Student: What chemical problem does this site on ygaD from Glaciecola pose?

Tutor: It presents the edge of a β-sheet, whose backbone amides and carbonyls need hydrogen-bond partners. A binder must align a strand with that edge while accommodating the charged, polar and nonpolar side chains around it. The structures and outcomes here are all computed, with each effect judged by comparing predicted interfaces, and nothing is measured.

Student: The target sequence is: MQNLNAKSAGVLARTLGEELLAKDKKVASVESCTGGGVAFAITEVAGSSQWFEKSWVTYSNQAKNEEVGVSVATLATFGAVSSEVVREMAEGGLHKSGADLCVSISGIAGPGGGTASKPVGLVWFAIAVMSRGVDPELVKKIDTLHSKNAANKPSNQIHTRCFSRCFSGDRQQVREQAINLALKELIISLVNM

The starting 63-residue minibinder is: MYITLIGSIEDEDGETLYKISVIIREGPKDEPAAQFDFETTDEEEYERLYDKLYKIIMDYLNR

Predicted structure:
């Protein structure tokens, strides 16, 4: 494994694209505090339309609910910057995009917005991965059906890993570090698929 | 089945607490069917266990 910690977003995005193409996989993203920075880094890579499916910038809680299905109860109970919300963002994005991986990001870039328990610089991430025992086209067809009949669903498994970091620096530095970590961790997830 | 691996870093009264949870759900919004929790103040122990659990989960799912 190359040392991914020292690489720029551009290099990370290019490396991600190479791995996705090699494995015939696609990625999606659901951003909040990063404001589209992950999608921007990805789309600076020529040919990214071959491996980048979709991105959302779900900046408000209402957008998280409406666009990727984060439940209102989860938002009310845990707040937007939480493992629970990023899990639902990533899994919702995975299902709605049909991608093989989906990263979600929600955090407090500052300078305001922190509390003692959720300080400025705290960013939560989730990466949801579909475990393939089924044809992706079949999964999309099942999503268009009313899915109460489990006997007609292929067996599948989703693994989501959630992690947090508390980044130092100003608002721009927090956002840049979060973008880089999201890209790095996508590469790590993909290599382990 | 949904398998979630969570790593969190919490500061409580000047002490850094690292937590790992593995949560298993039948459906995406269901209550957990199983949950395992681990805590440590040792960052290296946290990172090693998180990475090991992640690899175990992925090895299991890829078979």
């Amino acid at each position: 494994m190359q040392n991914l910690n020292a690489k720029s977003a551009g290099v990370l995005a290019r490396t991600l694209g190479e791995e996705l193409l090699a494995k015939d996989k696609k990625v999606a993203s659901v951003e909040s505090c990063t404001g589209g920075g992950v999608a921007f880094a990805i789309t600076e890579v020529a040919g990214s339309s071959q491996w980048f499916e979709k991105s959302w910038v779900t900046y408000s809680n209402q957008a998280k609910n409406e666009e990727v299905g984060v439940s209102v109860a989860t938002l009310a109970t845990f707040g937007a910057v939480s493992s629970e919300v990023v899990r639902e963002m990533a899994e919702g994005g995975l299902h709605k995009s049909g991608a093989d991986l989906c990263v979600s990001i929600s955090g407090i870039a500052g300078p305001g917005g922190g509390t003692a328990s959720k300080p400025v610089g705290l960013v939560w991430f989730a990466i949801a991965v579909m475990s393939r025992g089924v044809d992706p086209e079949l999964v999309k067809k099942i999503d268009t059906l009313h899915s109460k009949n489990a006997a007609n669903k292929p067996s599948n498994q989703i693994h989501t890993r959630c992690f947090s970091r508390c980044f130092s620096g100003d608002r721009q530095q927090v956002r840049e570090q979060a973008i880089n970590l999201a890209l790095k961790e996508l590469i790590i997830s993909l290599v382990n698929m | 089945m949904y398998i979630t691996l969570i790593g969190s870093i919490e500061d409580e009264d000047g002490e850094t607490l690292y937590k790992i949870s593995v949560i298993i759900r039948e459906g995406p919004k269901d209550e957990p069917a199983a949950q395992f929790d681990f805590e440590t103040t040792d960052e290296e122990e946290y990172e090693r266990l998180y990475d090991k659990l992640y690899k175990i989960i992925m090895d299991y799912l890829n078979r």

How do they meet?

Tutor: The binder's first strand pairs with target I158, T160 and C162. Its helix lies over target H159, R161 and N192, while its second strand and a loop approach R87 and E88. Each variant is compared with the incumbent, the best design so far.

Student: What does M1V do?

Tutor: It ranks far lower. Binder M1 opens the first strand, resting against target Q157 and pairing its backbone with I158. With valine, no reliable placement emerges. A short, branched side chain may be a poor substitute for flexible methionine here.

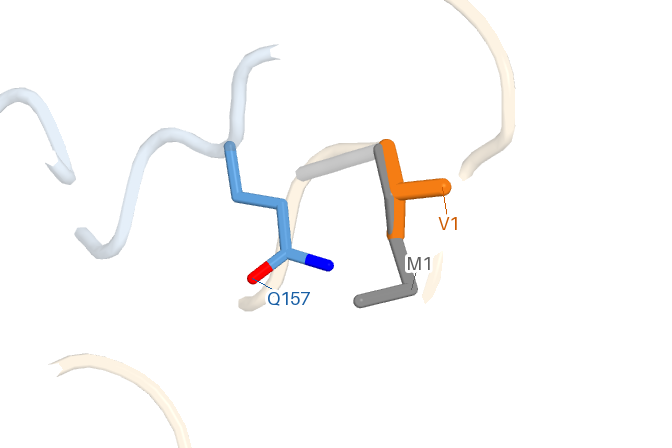
M1V, overlaid on the earlier pose near target Q157, with the old side chain gray, the new one orange and target residues blue. These views use one predicted model apiece and draw its polar contacts as dashes; the discussion ignores those that don't recur across predictions.

Student: And M1N/K29Y?

Tutor: The modelled interface deteriorates sharply, leaving the binder's position uncertain. Besides changing M1, this replaces loop residue K29, which hydrogen-bonds to the backbone of target G69 and touches E88. This variant cannot separate the two effects.

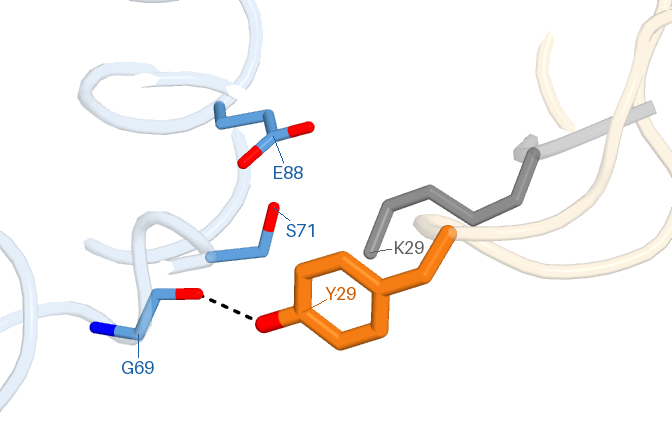
K29Y beside target G69, S71 and E88.

Student: What about R25E/M58K?

Tutor: That is computed to be strongly unfavorable, with no dependable pose. Binder R25, on the second strand, lies against target R87, so glutamate might seem a better charge match. But helix residue M58 contacts target H159, N192 and M193, and lysine could bury a charge there. Either replacement may be responsible.

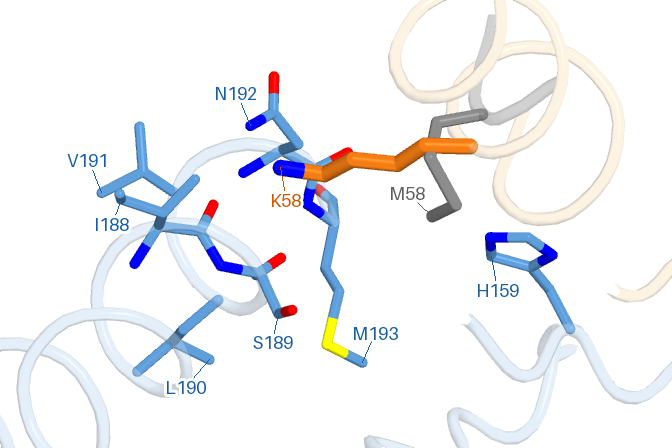
M58K, overlaid on the earlier pose near target H159, N192 and M193.

Student: How does L5P fare?

Tutor: It ranks far lower. Binder L5 pairs its backbone with target T160 and C162 and touches R161, whereas the proline variant cannot be placed with confidence. Proline lacks an amide hydrogen and restricts the backbone, which probably disrupts the strand pairing.

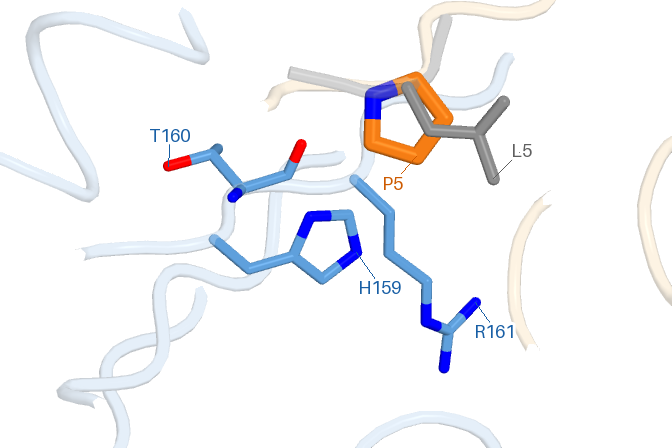
L5P, overlaid on the earlier pose beside target H159, T160 and R161.

Student: What happens with G7S?

Tutor: The modelled interface improves greatly, and this becomes the incumbent. Binder G7 pairs with target C162; serine keeps that bond and extends the backbone pairing to S164. On the helix, Y50 gains a hydrogen bond to target R161, though Y54 loses touch with H159. Since serine's new bond uses its backbone, the benefit may come from a strand less flexible than glycine allows.

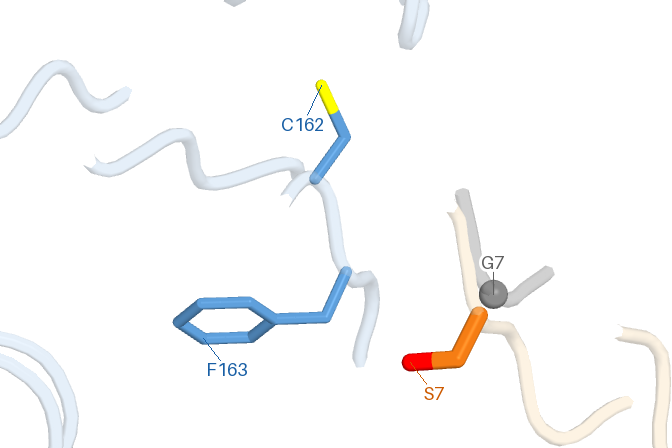
G7S beside target C162 and F163.

Student: And I57T?

Tutor: It ranks higher and is carried forward with G7S. Isoleucine on the binder's helix simply leans against target H159, whereas threonine hydrogen-bonds to it. A small hydroxyl-bearing side chain plausibly suits that polar ring. Binder Y54 also regains H159 and bonds to R161, and M58 reaches V129, although I3 loses a bond to H159 and T4 its contact with T160.

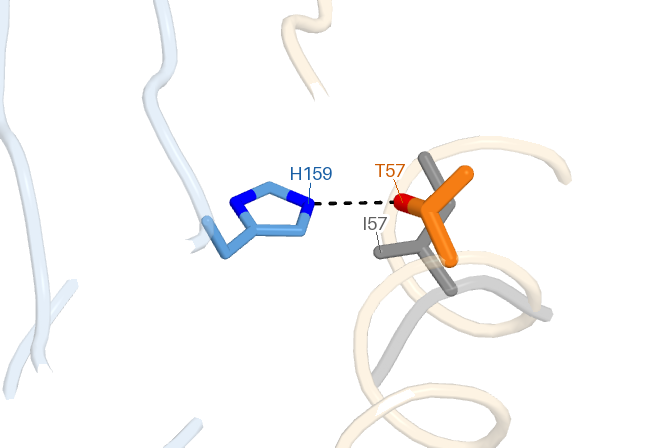
I57T next to target H159.

Student: What does Y50K change?

Tutor: The ranking is essentially unchanged, so the incumbent stays. Tyrosine's hydrogen bond to target R161 disappears, and lysine finds no lasting partner. Binder Y54 also loses its bond to R161, while I6 gains contact with S83. Those bonds to the arginine appear dispensable here.

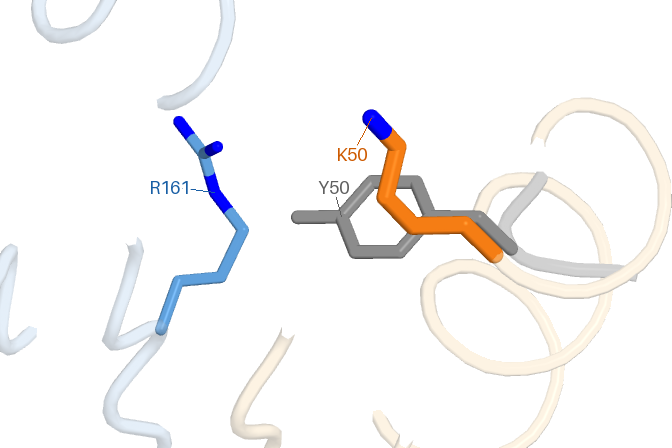
Y50K near target R161.

Student: How about L5F/S7V?

Tutor: The pair is computed to be highly unfavorable. Both strand positions keep their backbone bonds to the target, F5 with T160 and C162 and V7 with C162, and valine adds contact with F163. Yet binder Y54 loses R161, and T57 loses its bond to H159. Extra bulk on the strand may disturb the helix, though neither replacement can be singled out.

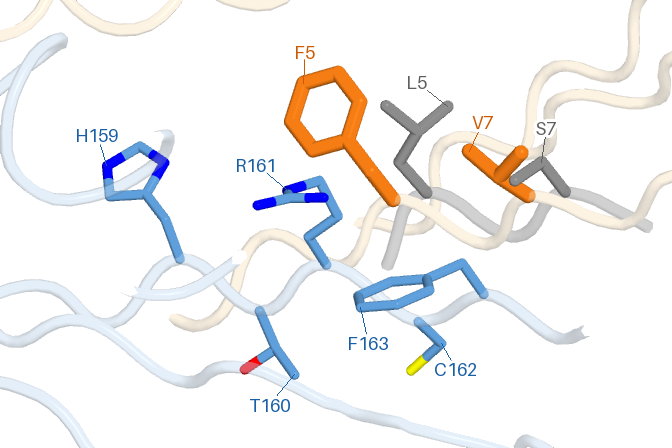
L5F/S7V along the target stretch from H159 to F163.

Student: What is the result of Y2W?

Tutor: It ranks lower. Both rings fit against target E91 and I158 from the first strand, but only tyrosine hydrogen-bonds to H95. Binder R25 also loses contact with R87. The likely lesson is that the hydroxyl offers something a larger ring does not.

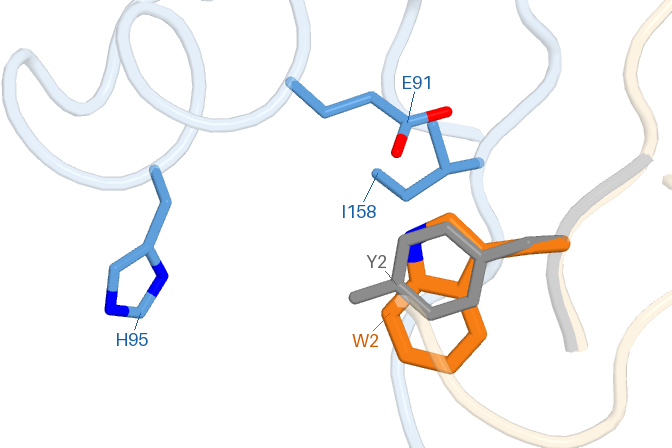
Y2W among target E91, H95 and I158.

Student: And K29I?

Tutor: The modelled interface deteriorates markedly. Lysine's bond to the target G69 backbone and its contact with E88 vanish, and isoleucine makes no persistent contact. The binder moves, and its N62 loses a bond to target S131. This loop seems to need reach and a hydrogen-bond donor, both lacking in isoleucine's side chain.

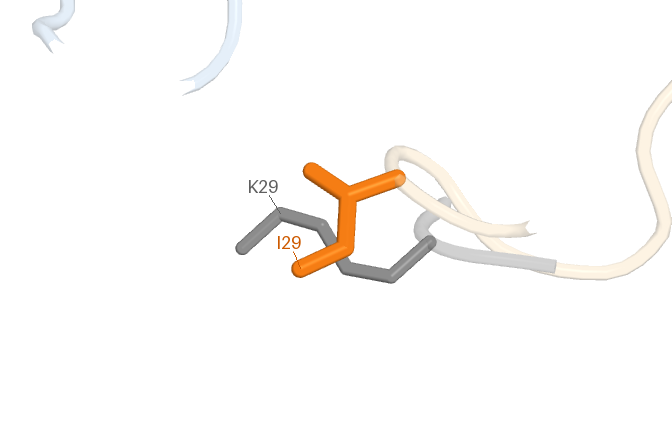
K29I, with the old binder overlaid on the new pose and no target residue near enough to draw.

Student: What of I3V/R25P?

Tutor: It ranks far lower, with no trustworthy binding arrangement. Binder I3 pairs with target I158 and T160, and R25 lies against R87. Valine removes some nonpolar bulk, while proline could distort the second strand, but their contributions remain unresolved.

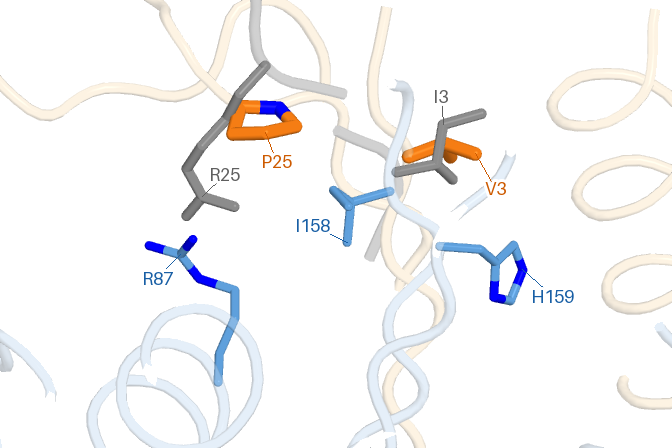
I3V/R25P, overlaid on the earlier pose near target R87, I158 and H159.

Student: How does L5T come out?

Tutor: It is computed to be very unfavorable. Threonine keeps the backbone bonds to target T160 and C162, but the binder settles differently. Its I6 gains S83, while Y54 loses both H159 and R161. Leucine's side chain may help seat the helix, so strand pairing alone seems insufficient.

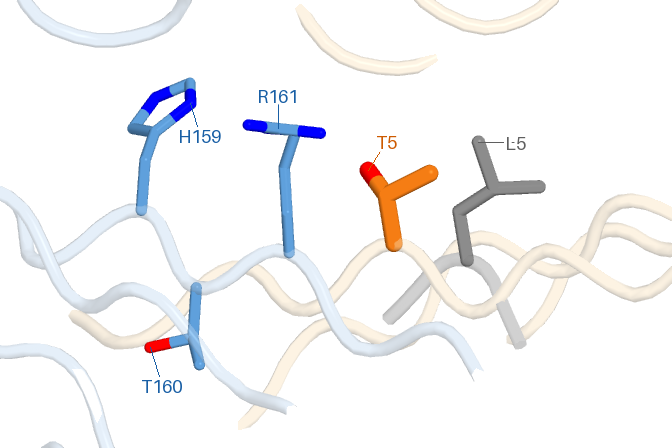
L5T beside target H159, T160 and R161.

Student: What about D11E/K29Y?

Tutor: This ranks higher and becomes the incumbent, retaining G7S/I57T. Position 11, on the first strand, has no consistent target contact with either acid. Y29 preserves the bond to the G69 backbone and the contact with E88, and adds S71. Binder M1 gains backbone pairing with target N156, and L61 reaches I158.

Tyrosine offers reach, a donor and a broad ring, making it the likelier contributor, though D11E is not tested alone. This also casts suspicion on M1N in the earlier pair, albeit in a different background.

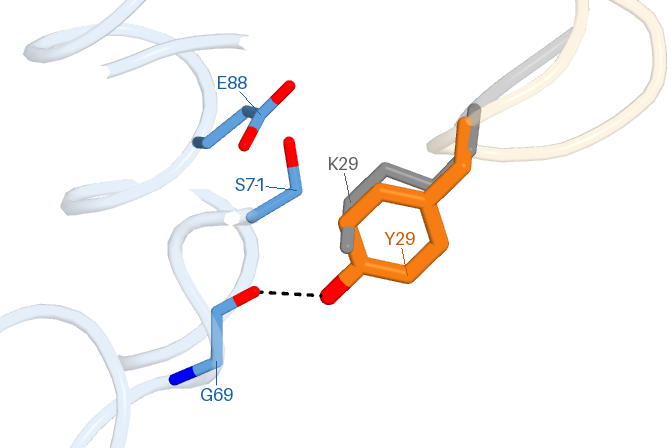
K29Y with target G69, S71 and E88.

Student: And L5Q/T57Y?

Tutor: The modelled interface deteriorates severely. Q5 keeps the strand pairing and touches target R161, while Y57 rests against H159 without threonine's hydrogen bond. The binder shifts, and its M1, Y29 and M58 lose target N156, S71 and V129, respectively. A polar group replacing leucine, a bulky ring replacing threonine, or both could explain it.

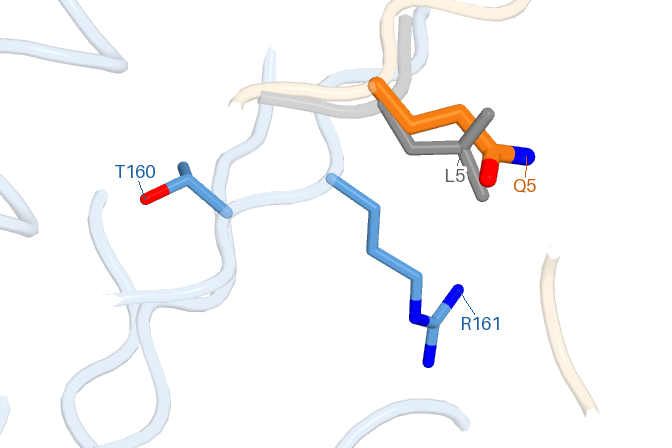
L5Q near target T160 and R161, with the old binder overlaid on the new pose.

Student: What does L49M/L61F do?

Tutor: It ranks about level, and the incumbent stays. Both positions are helical, and 49 stays clear of the target either way. F61 keeps leucine's contacts with target Q157, I158 and H159 and spreads over V129, M130 and S131, but loses the backbone bond to S131. Binder I3 gains H159, while M58 loses V129 and N62 its bond to S131. The gains and losses may cancel.

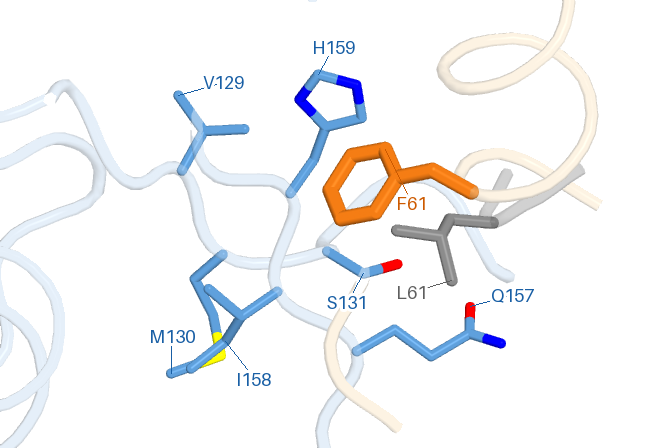
L61F beside target V129 to S131 and Q157 to H159.

Student: Which design is best overall?

Tutor: G7S/D11E/K29Y/I57T ranks far above the start and has a confidently predicted interface. Its sequence is: MYITLISSIEEEDGETLYKISVIIREGPYDEPAAQFDFETTDEEEYERLYDKLYKITMDYLNR

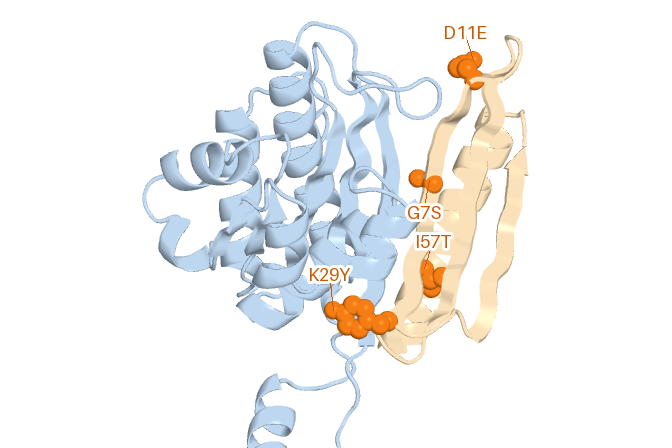
The final complex, with the target pale blue, the binder pale orange and side chains that differ from the start as orange spheres.

Student: So what does this target want from a binder?

Tutor: The predictions favor a strand whose positions 1, 3, 5 and 7 pair with the target edge from N156 to C162, with methionine at 1, leucine at 5 and serine rather than glycine at 7. Around it, they favor hydrogen-bonding side chains that fit their partners: tyrosine at 2 for target H95, threonine at 57 for H159, and a long donor at 29 for the G69 backbone, probably best supplied by tyrosine. Binder Y54, M58 and L61 cover the surface around target H159, while positions 49, 50 and 61 appear more tolerant of change.

They argue against proline or threonine at 5, valine at 1, tryptophan at 2 and isoleucine at 29. Added contacts alone are a poor guide when they come at the cost of existing hydrogen bonds or the seating of the helix.